User: The target is the surface-adhesin protein E-like domain-containing protein from Acinetobacter.

Target sequence: MSRVFLALILCSVCSVQASEWEYLGETNEFKYELDKQAIRKVATGYSTVGNNVTQFWVKKVVINDLSKDGLGIGDHTKTLLHINCNADLLGFKTEIKYKGTRVIDSYTAPYVKMEPIVPDTIGSSLAKVICN

Starting binder sequence: QLATKEQRDQLFIDIVDDFMKNYHAKGIDREDIVRAILEKLYEEKSKPLPPITDEERKELIEMLVKAVMFNIKMIKQFNQPPNQ

The predicted pose of the binder on its target:
């Protein structure tokens, strides 16, 4: 392999941002994956339970039964969530719907309503991974 | 004539909090959400309300409906137990 070819490959890799989606679990309708590379702490002005909120993305891939959202098997969504690890609260900020690589819909809530994390759910599985 | 941003934000927060607290155990459709929002707005008549136009009220109701329906959908999807 020539040094020029190696250099071009390295430049391409440096230009590409890779997402690493970690398998979290499945329900009958969706496969849930977590982007561990995009976990970050954020300040919130509207939380009644303090400022220590962790923000992260979850991908949901449709695996059975067509969603009524206009998504079919293999389509996906990405949801931006907030978690308060100290208070065991979870909230939802944004959902983006995809057909392949194409965004077909996007919604961002003007206020993140924090709710108690329910045991033995996808929500609690997220808390176990994020709130070590 | 437009209520301040702070007043609108606080009204929005109060209505969403009250609705999610009171309706979490029921199947809910759009008409139930609209009715609950109108009842909350009506209840606030005994307190100083921010002055808003009819058009601003319609916009606020639509934003509230979207936010409530979004939260119900997300809760349903994330409160499911994973398959073994």
């Amino acid at each position: 392999m020539s040094r020029v070819f190696l250099a071009l490959i390295l430049c391409s890799v440096c230009s590409v941002q890779a997402s690493e989606w970690e398998y979290l679990g499945e329900t009958n309708e969706f496969k849930y994956e977590l982007d561990k590379q995009a976990i970050r702490k954020v300040a919130t002005g509207y939380s009644t339970v303090g400022n220590n909120v962790t923000q992260f993305w979850v991908k949901k891939v449709v695996i059975n039964d067509l969603s009524k959202d206009g998504l079919g098997i293999g389509d996906h969504t990405k949801t931006l969530l907030h978690i308060n690890c100290n208070a065991d609260l979870l909230g939802f900020k944004t959902e983006i719907k995809y057909k392949g690589t194409r965004v077909i819909d996007s919604y961002t809530a003007p206020y993140v309503k924090m709710e108690p994390i329910v045991p033995d759910t996808i929500g609690s599985s997220l808390a176990k991974v994020i709130c070590n | 004539q437009l209520a301040t941003k702070e007043q609108r934000d606080q009204l929005f927060i109060d209505i969403v909090d009250d609705f999610m607290k009171n309706y979490h155990a029921k199947g809910i459709d759009r008409e139930d959400i609209v009715r609950a929002i109108l009842e909350k707005l009506y209840e606030e008549k005994s307190k100083p309300l921010p002055p808003i136009t009819d058009e601003e009220r319609k916009e606020l109701i639509e934003m509230l409906v979207k936010a409530v329906m979004f939260n119900i959908k997300m809760i349903k999807q994330f409160n499911q137990p994973p398959n073994q």

No binder here has been made or tested; structures and binding effects alike are predictions.

Classify the binder's N71I mutant as affinity-enhancing, affinity-reducing or neutral.

Model: Affinity-enhancing, by prediction. N71, in helix 3, only grazes the target's K113, whereas isoleucine rests against it, probably favoring the lysine's hydrocarbon stem. The binder's V16 also reaches target Y111. This mutant becomes the reference.

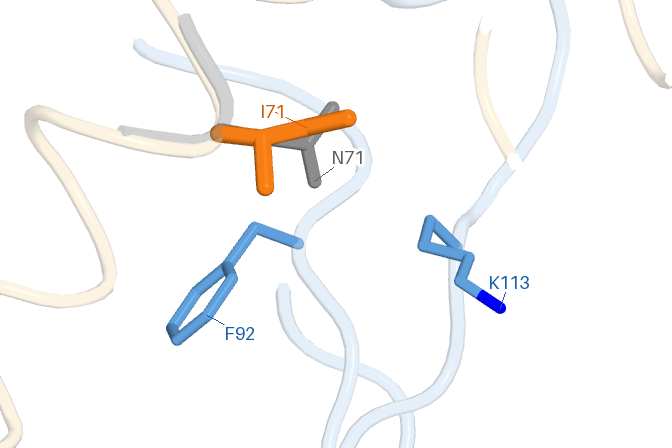
N71I near target F92 and K113, with the old side chain gray, the new one orange and target residues blue. These views use one predicted model apiece and draw its polar contacts as dashes; the discussion ignores those that don't recur across predictions.

User: Does P81K gain or lose affinity?

Model: Neither; predicted affinity is about the same. Proline and lysine both merely brush the target's E26, T27, D120 and T121 from this loop, and the new charge forms no salt bridge. The reference stays.

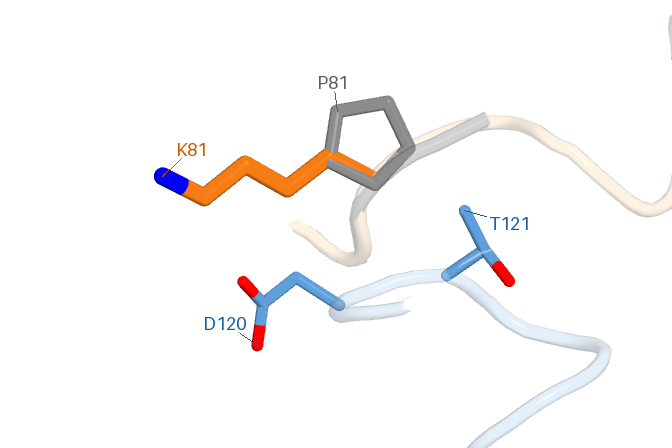
P81K beside target D120 and T121.

User: Does F12Y/R30K/A67Q hurt binding?

Model: No, it is predicted to help, and becomes the reference. In helix 3, Q67 keeps alanine's backbone hydrogen bond with target Y107, while adding contact with A109 and a hydrogen bond to the Y111 backbone. Position 12 lies against target P110 and Y111 with either ring, and loop position 30 has no lasting contact. Q67 looks the likeliest contributor, though this mutant alone cannot separate the changes.

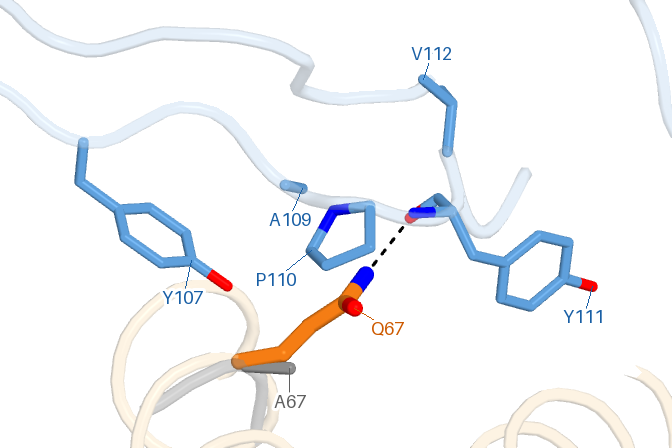
A67Q with target Y107, A109, P110, Y111 and V112.

User: I'm considering ordering D17Y/I71E/N79D. Does it bind better or worse than the reference?

Model: Far worse, as modelled. In helix 1, tyrosine touches target K113 and E115 but forfeits D17's hydrogen bond to Y111 and salt bridge with K113. E71 gives up isoleucine's packing against K113, while D79 still meets target V118. The binder also shifts, with Y12 leaving target P110 and Y111. No single change can be blamed, and none is kept.

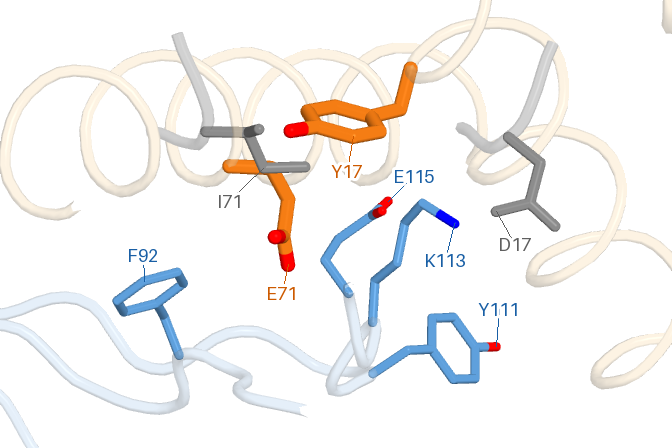
D17Y/I71E near target F92, Y111, K113 and E115, with the old binder overlaid on the new pose.

User: How would you classify I75S?

Model: As enhancing predicted affinity, so it is the new reference. In helix 3, isoleucine lies against the target's E115, while serine only skims F92. Removing a greasy group beside a charge might help, but the contacts don't clearly explain the gain.

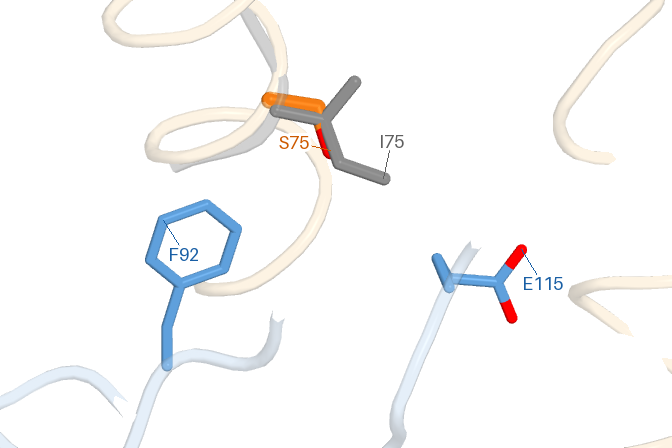
I75S with target F92 and E115.

User: Tell me whether Q77D gains or loses affinity.

Model: Neither, in the prediction. Aspartate, in helix 3, keeps the contacts with target F30 and Y32 and turns the hydrogen bond to K60 into a salt bridge. It also sits near the target's negative E95, which may cancel the benefit. Q77 stays.

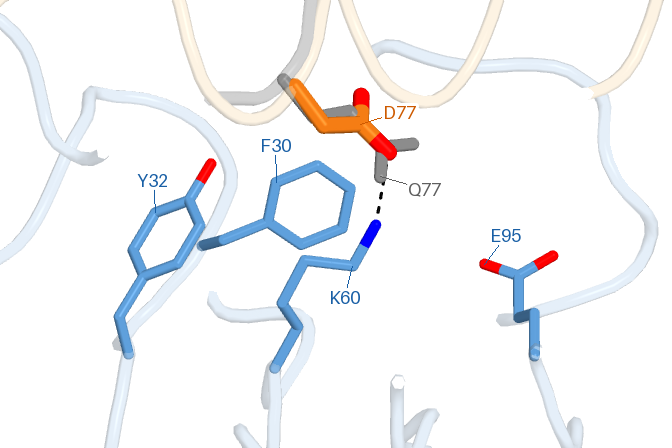
Q77D among target F30, Y32, K60 and E95.

User: Is F78I harmful to binding?

Model: No, computed binding is essentially unchanged. F78, at the end of helix 3, fills a largely hydrophobic target pocket formed by Y32, V58, K60, T79, L81, F92, I122 and L126. Isoleucine retains F92, I122 and L126, picks up L90 and adds a backbone hydrogen bond with I122, perhaps offsetting the lost packing. The reference keeps F78.

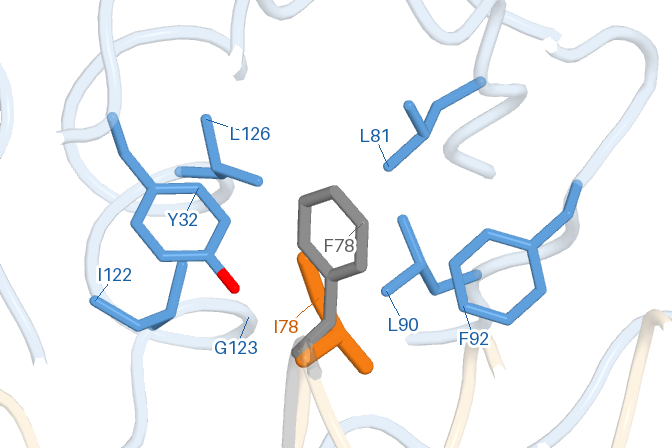
F78I amid target Y32, L81, L90, F92, I122, G123 and L126.

User: Would K66R bind better or worse than the reference?

Model: Worse; predicted binding drops, and K66 stays. Both side chains lie against target Y107 from helix 3, and arginine adds a salt bridge with D105. The contacts don't account for the drop, but a new salt bridge is no guarantee of improvement.

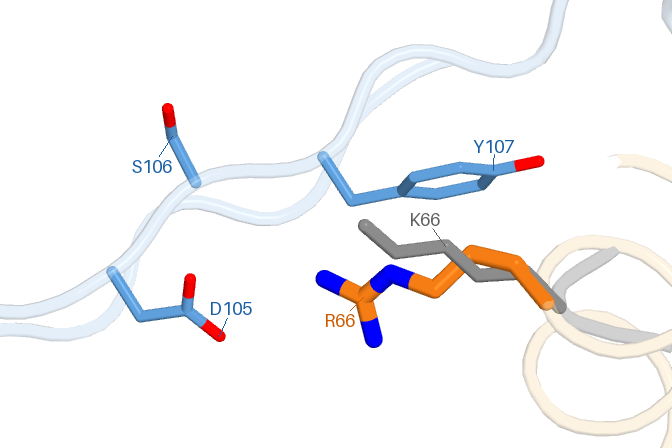
K66R near target D105, S106 and Y107.

User: Classify K66R/Q67M/N83H.

Model: Strongly affinity-reducing, by prediction, so it is dropped. R66 again pairs with target D105. M67 touches target P110 and Y111 but loses glutamine's hydrogen bonds with Y107 and Y111, while H83, in the tail, stays along target E26, T27 and N28. K66R is unfavorable alone, and the missing bonds at 67 may deepen the loss.

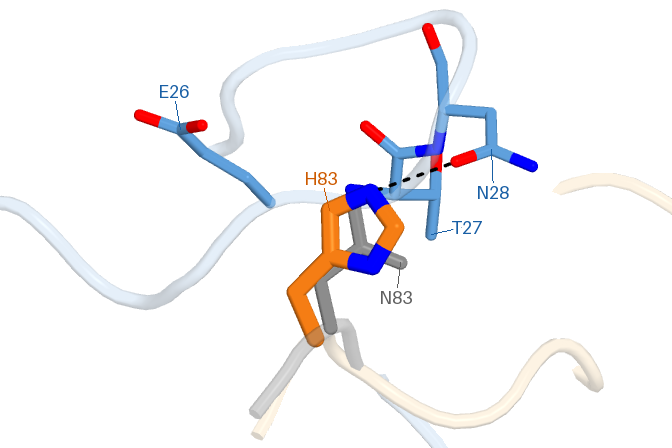
N83H beside target E26, T27 and N28.

User: Is affinity gained or lost with M20N?

Model: It is expected to fall. M20, in helix 1, lies across target K113 and E115. The shorter asparagine still touches K113 and hydrogen-bonds to E115, but the binder's V16 and I71 both lose K113. Methionine probably supports the nonpolar packing around that lysine, and it stays.

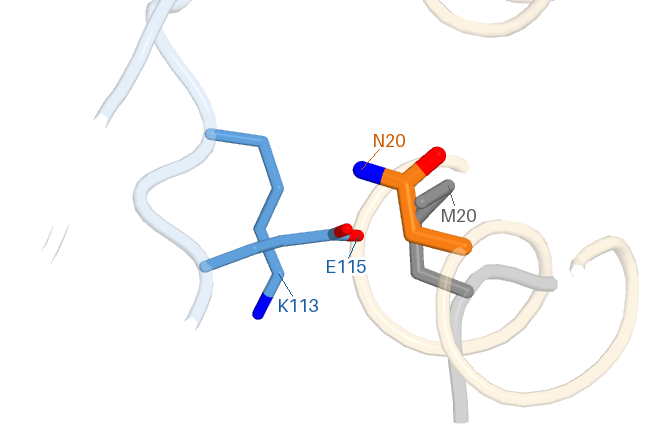
M20N with target K113 and E115.

User: Does Q67A hurt binding?

Model: Yes, severely, in the model. Alanine keeps the backbone bond with target Y107 but cannot reach A109 or the Y111 backbone, and the binder's V16 and D17 lose contacts with Y111 too. This reversal isolates Q67, supporting its role in the earlier triple mutant's gain. Q67 remains.

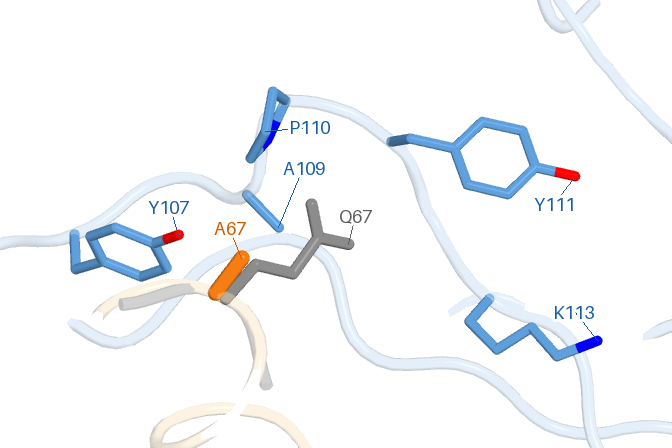
Q67A near target Y107, A109, P110, Y111 and K113.

User: Should I expect M63Y/K66F/Q77S to bind better or worse?

Model: Much worse, by prediction. In helix 3, Y63 abandons methionine's contact with target P110, and F66 meets Y107 as lysine does. S77 keeps the hydrogen bonds with target Y32 and K60 but no longer reaches F30. The lost packing may matter, though the changes cannot be separated. The reference stands.

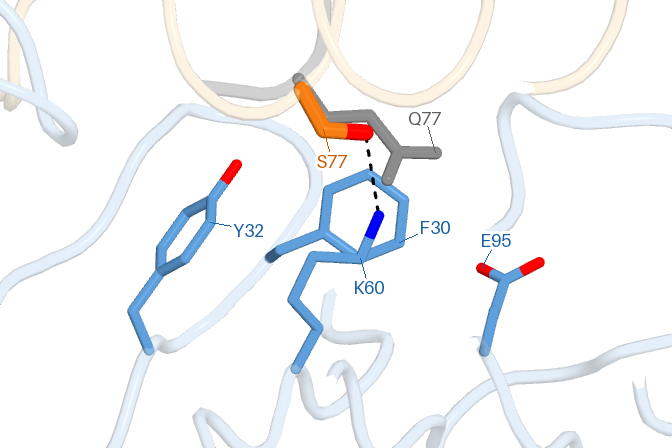
Q77S among target F30, Y32, K60 and E95.

User: Is N83E enhancing, reducing or neutral?

Model: Neutral for predicted affinity, so N83 stays. Glutamate loses asparagine's hydrogen bonds to target T27 and N28 but still touches both, and the backbone-to-backbone bond with E26 persists.

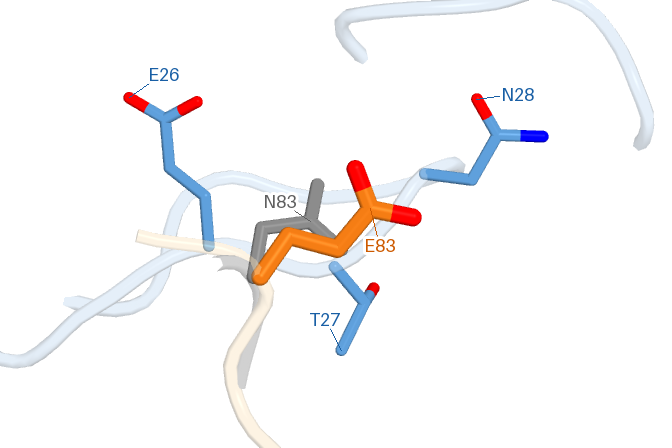
N83E beside target E26, T27 and N28.

User: Does M74K gain or lose affinity?

Model: It loses affinity, as computed. M74, in helix 3, rests on the target's F92. Lysine keeps that contact and forms a salt bridge with target E95, but the binder's K73 loses its own bridge there. The new charge also sits near target K60, so an uncharged side chain seems better suited. M74 is retained.

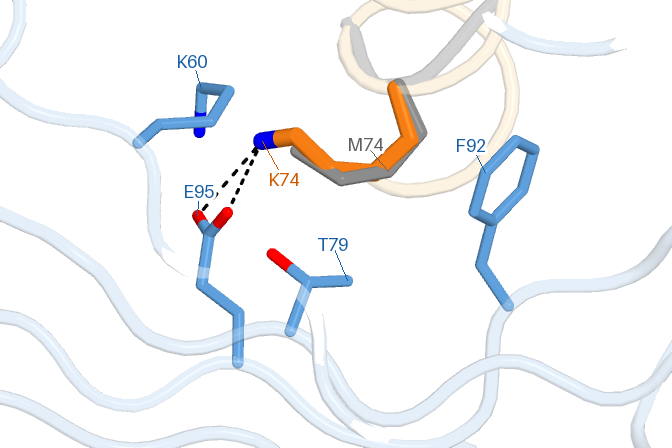
M74K with target K60, T79, F92 and E95.

User: Does Y12F/I13L/V16I weaken binding?

Model: Yes, it is predicted to, and it is set aside. In helix 1, F12 still meets target P110, and L13 and I16 still meet Y111. However, target K113 loses contact with binder positions 16 and 71. That may explain the drop, without singling out a change.

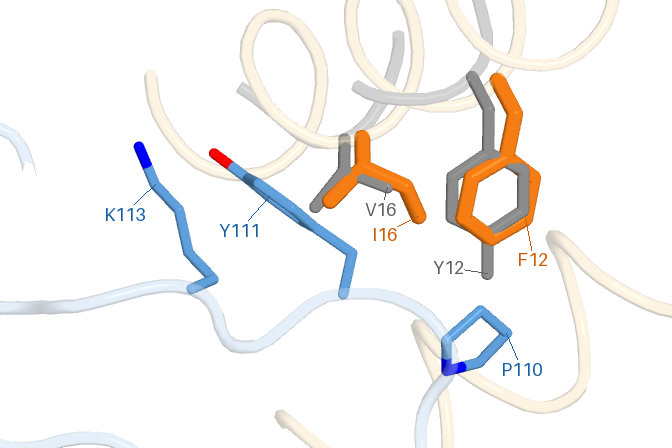
Y12F and V16I near target P110, Y111 and K113.

User: If I order N83S, would it bind better or worse?

Model: Neither; modelled binding is about the same, and the reference stays. Serine keeps only the backbone bond with target E26. As with glutamate, this suggests that the side chain here matters little.

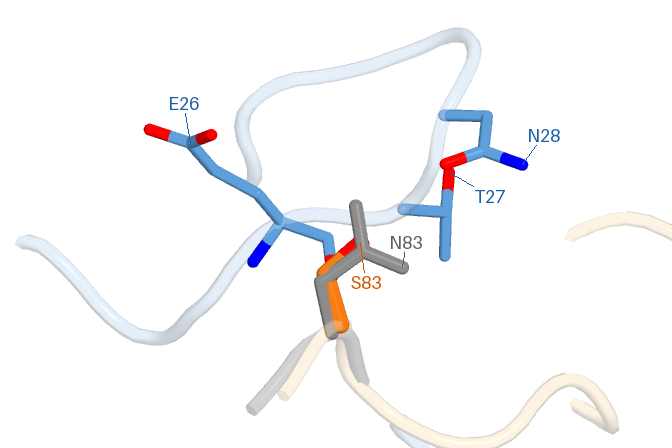
N83S beside target E26, T27 and N28.

User: Which class does M74Y/F78D/P81N fall into?

Model: Sharply affinity-reducing, by prediction, and it is not kept. Y74 retains target F92, adds T79 and hydrogen-bonds to E95, while N81 gains a backbone bond with target I122. D78 bonds to target Y32 and K60 but gives up most of phenylalanine's packing. Putting a charge into that hydrophobic pocket is the likeliest cost, though it is not isolated here.

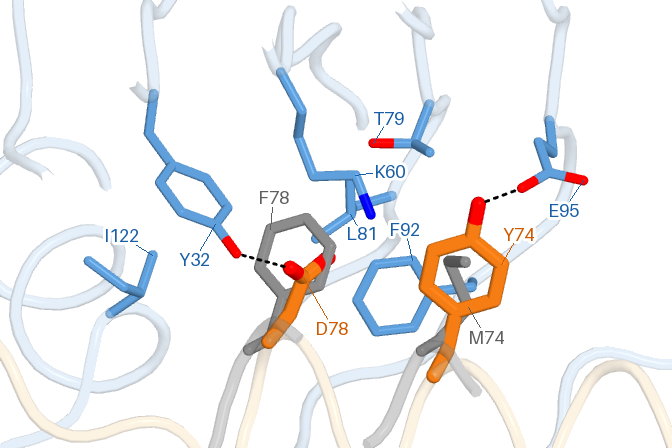
M74Y and F78D with target Y32, K60, T79, L81, F92, E95 and I122.

User: Which design is best overall?

Model: The one carrying F12Y/R30K/A67Q/N71I/I75S, which is predicted to bind far better than the start.

Final sequence: QLATKEQRDQLYIDIVDDFMKNYHAKGIDKEDIVRAILEKLYEEKSKPLPPITDEERKELIEMLVKQVMFIIKMSKQFNQPPNQ

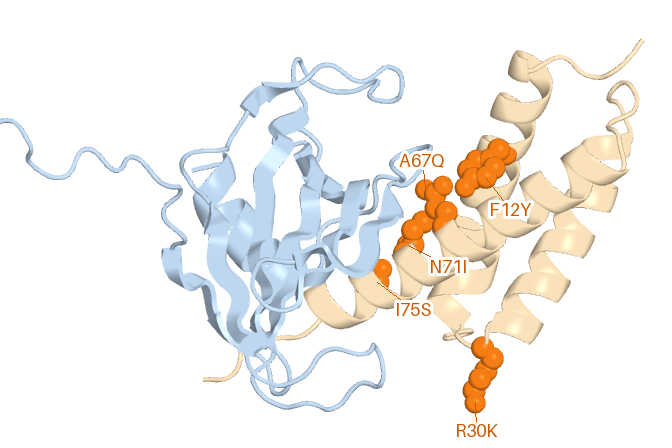
The final complex, with the target pale blue, the binder pale orange and side chains that differ from the start as orange spheres.

User: What does this target want from a binder?

Model: The predictions favor glutamine at binder position 67, hydrogen-bonding to the target's Y111 backbone, and nonpolar packing around target K113 from V16, M20 and I71, with D17 supplying a salt bridge. They favor methionine over lysine at 74, on target F92, and a hydrophobe at 78, either phenylalanine or isoleucine, in the pocket by I122 and L126. F70 also spans the target's F92 to T94 and Y107, although no mutant changes it.

Serine is preferred to isoleucine at 75, and lysine to arginine at 66. Position 77 accepts glutamine or aspartate, and 81 and 83 tolerate the single changes tried. The predictions argue against trimming Q67 to alanine, trading nonpolar packing at 20 or 74 for a polar bond and, less certainly, placing a charge at 78.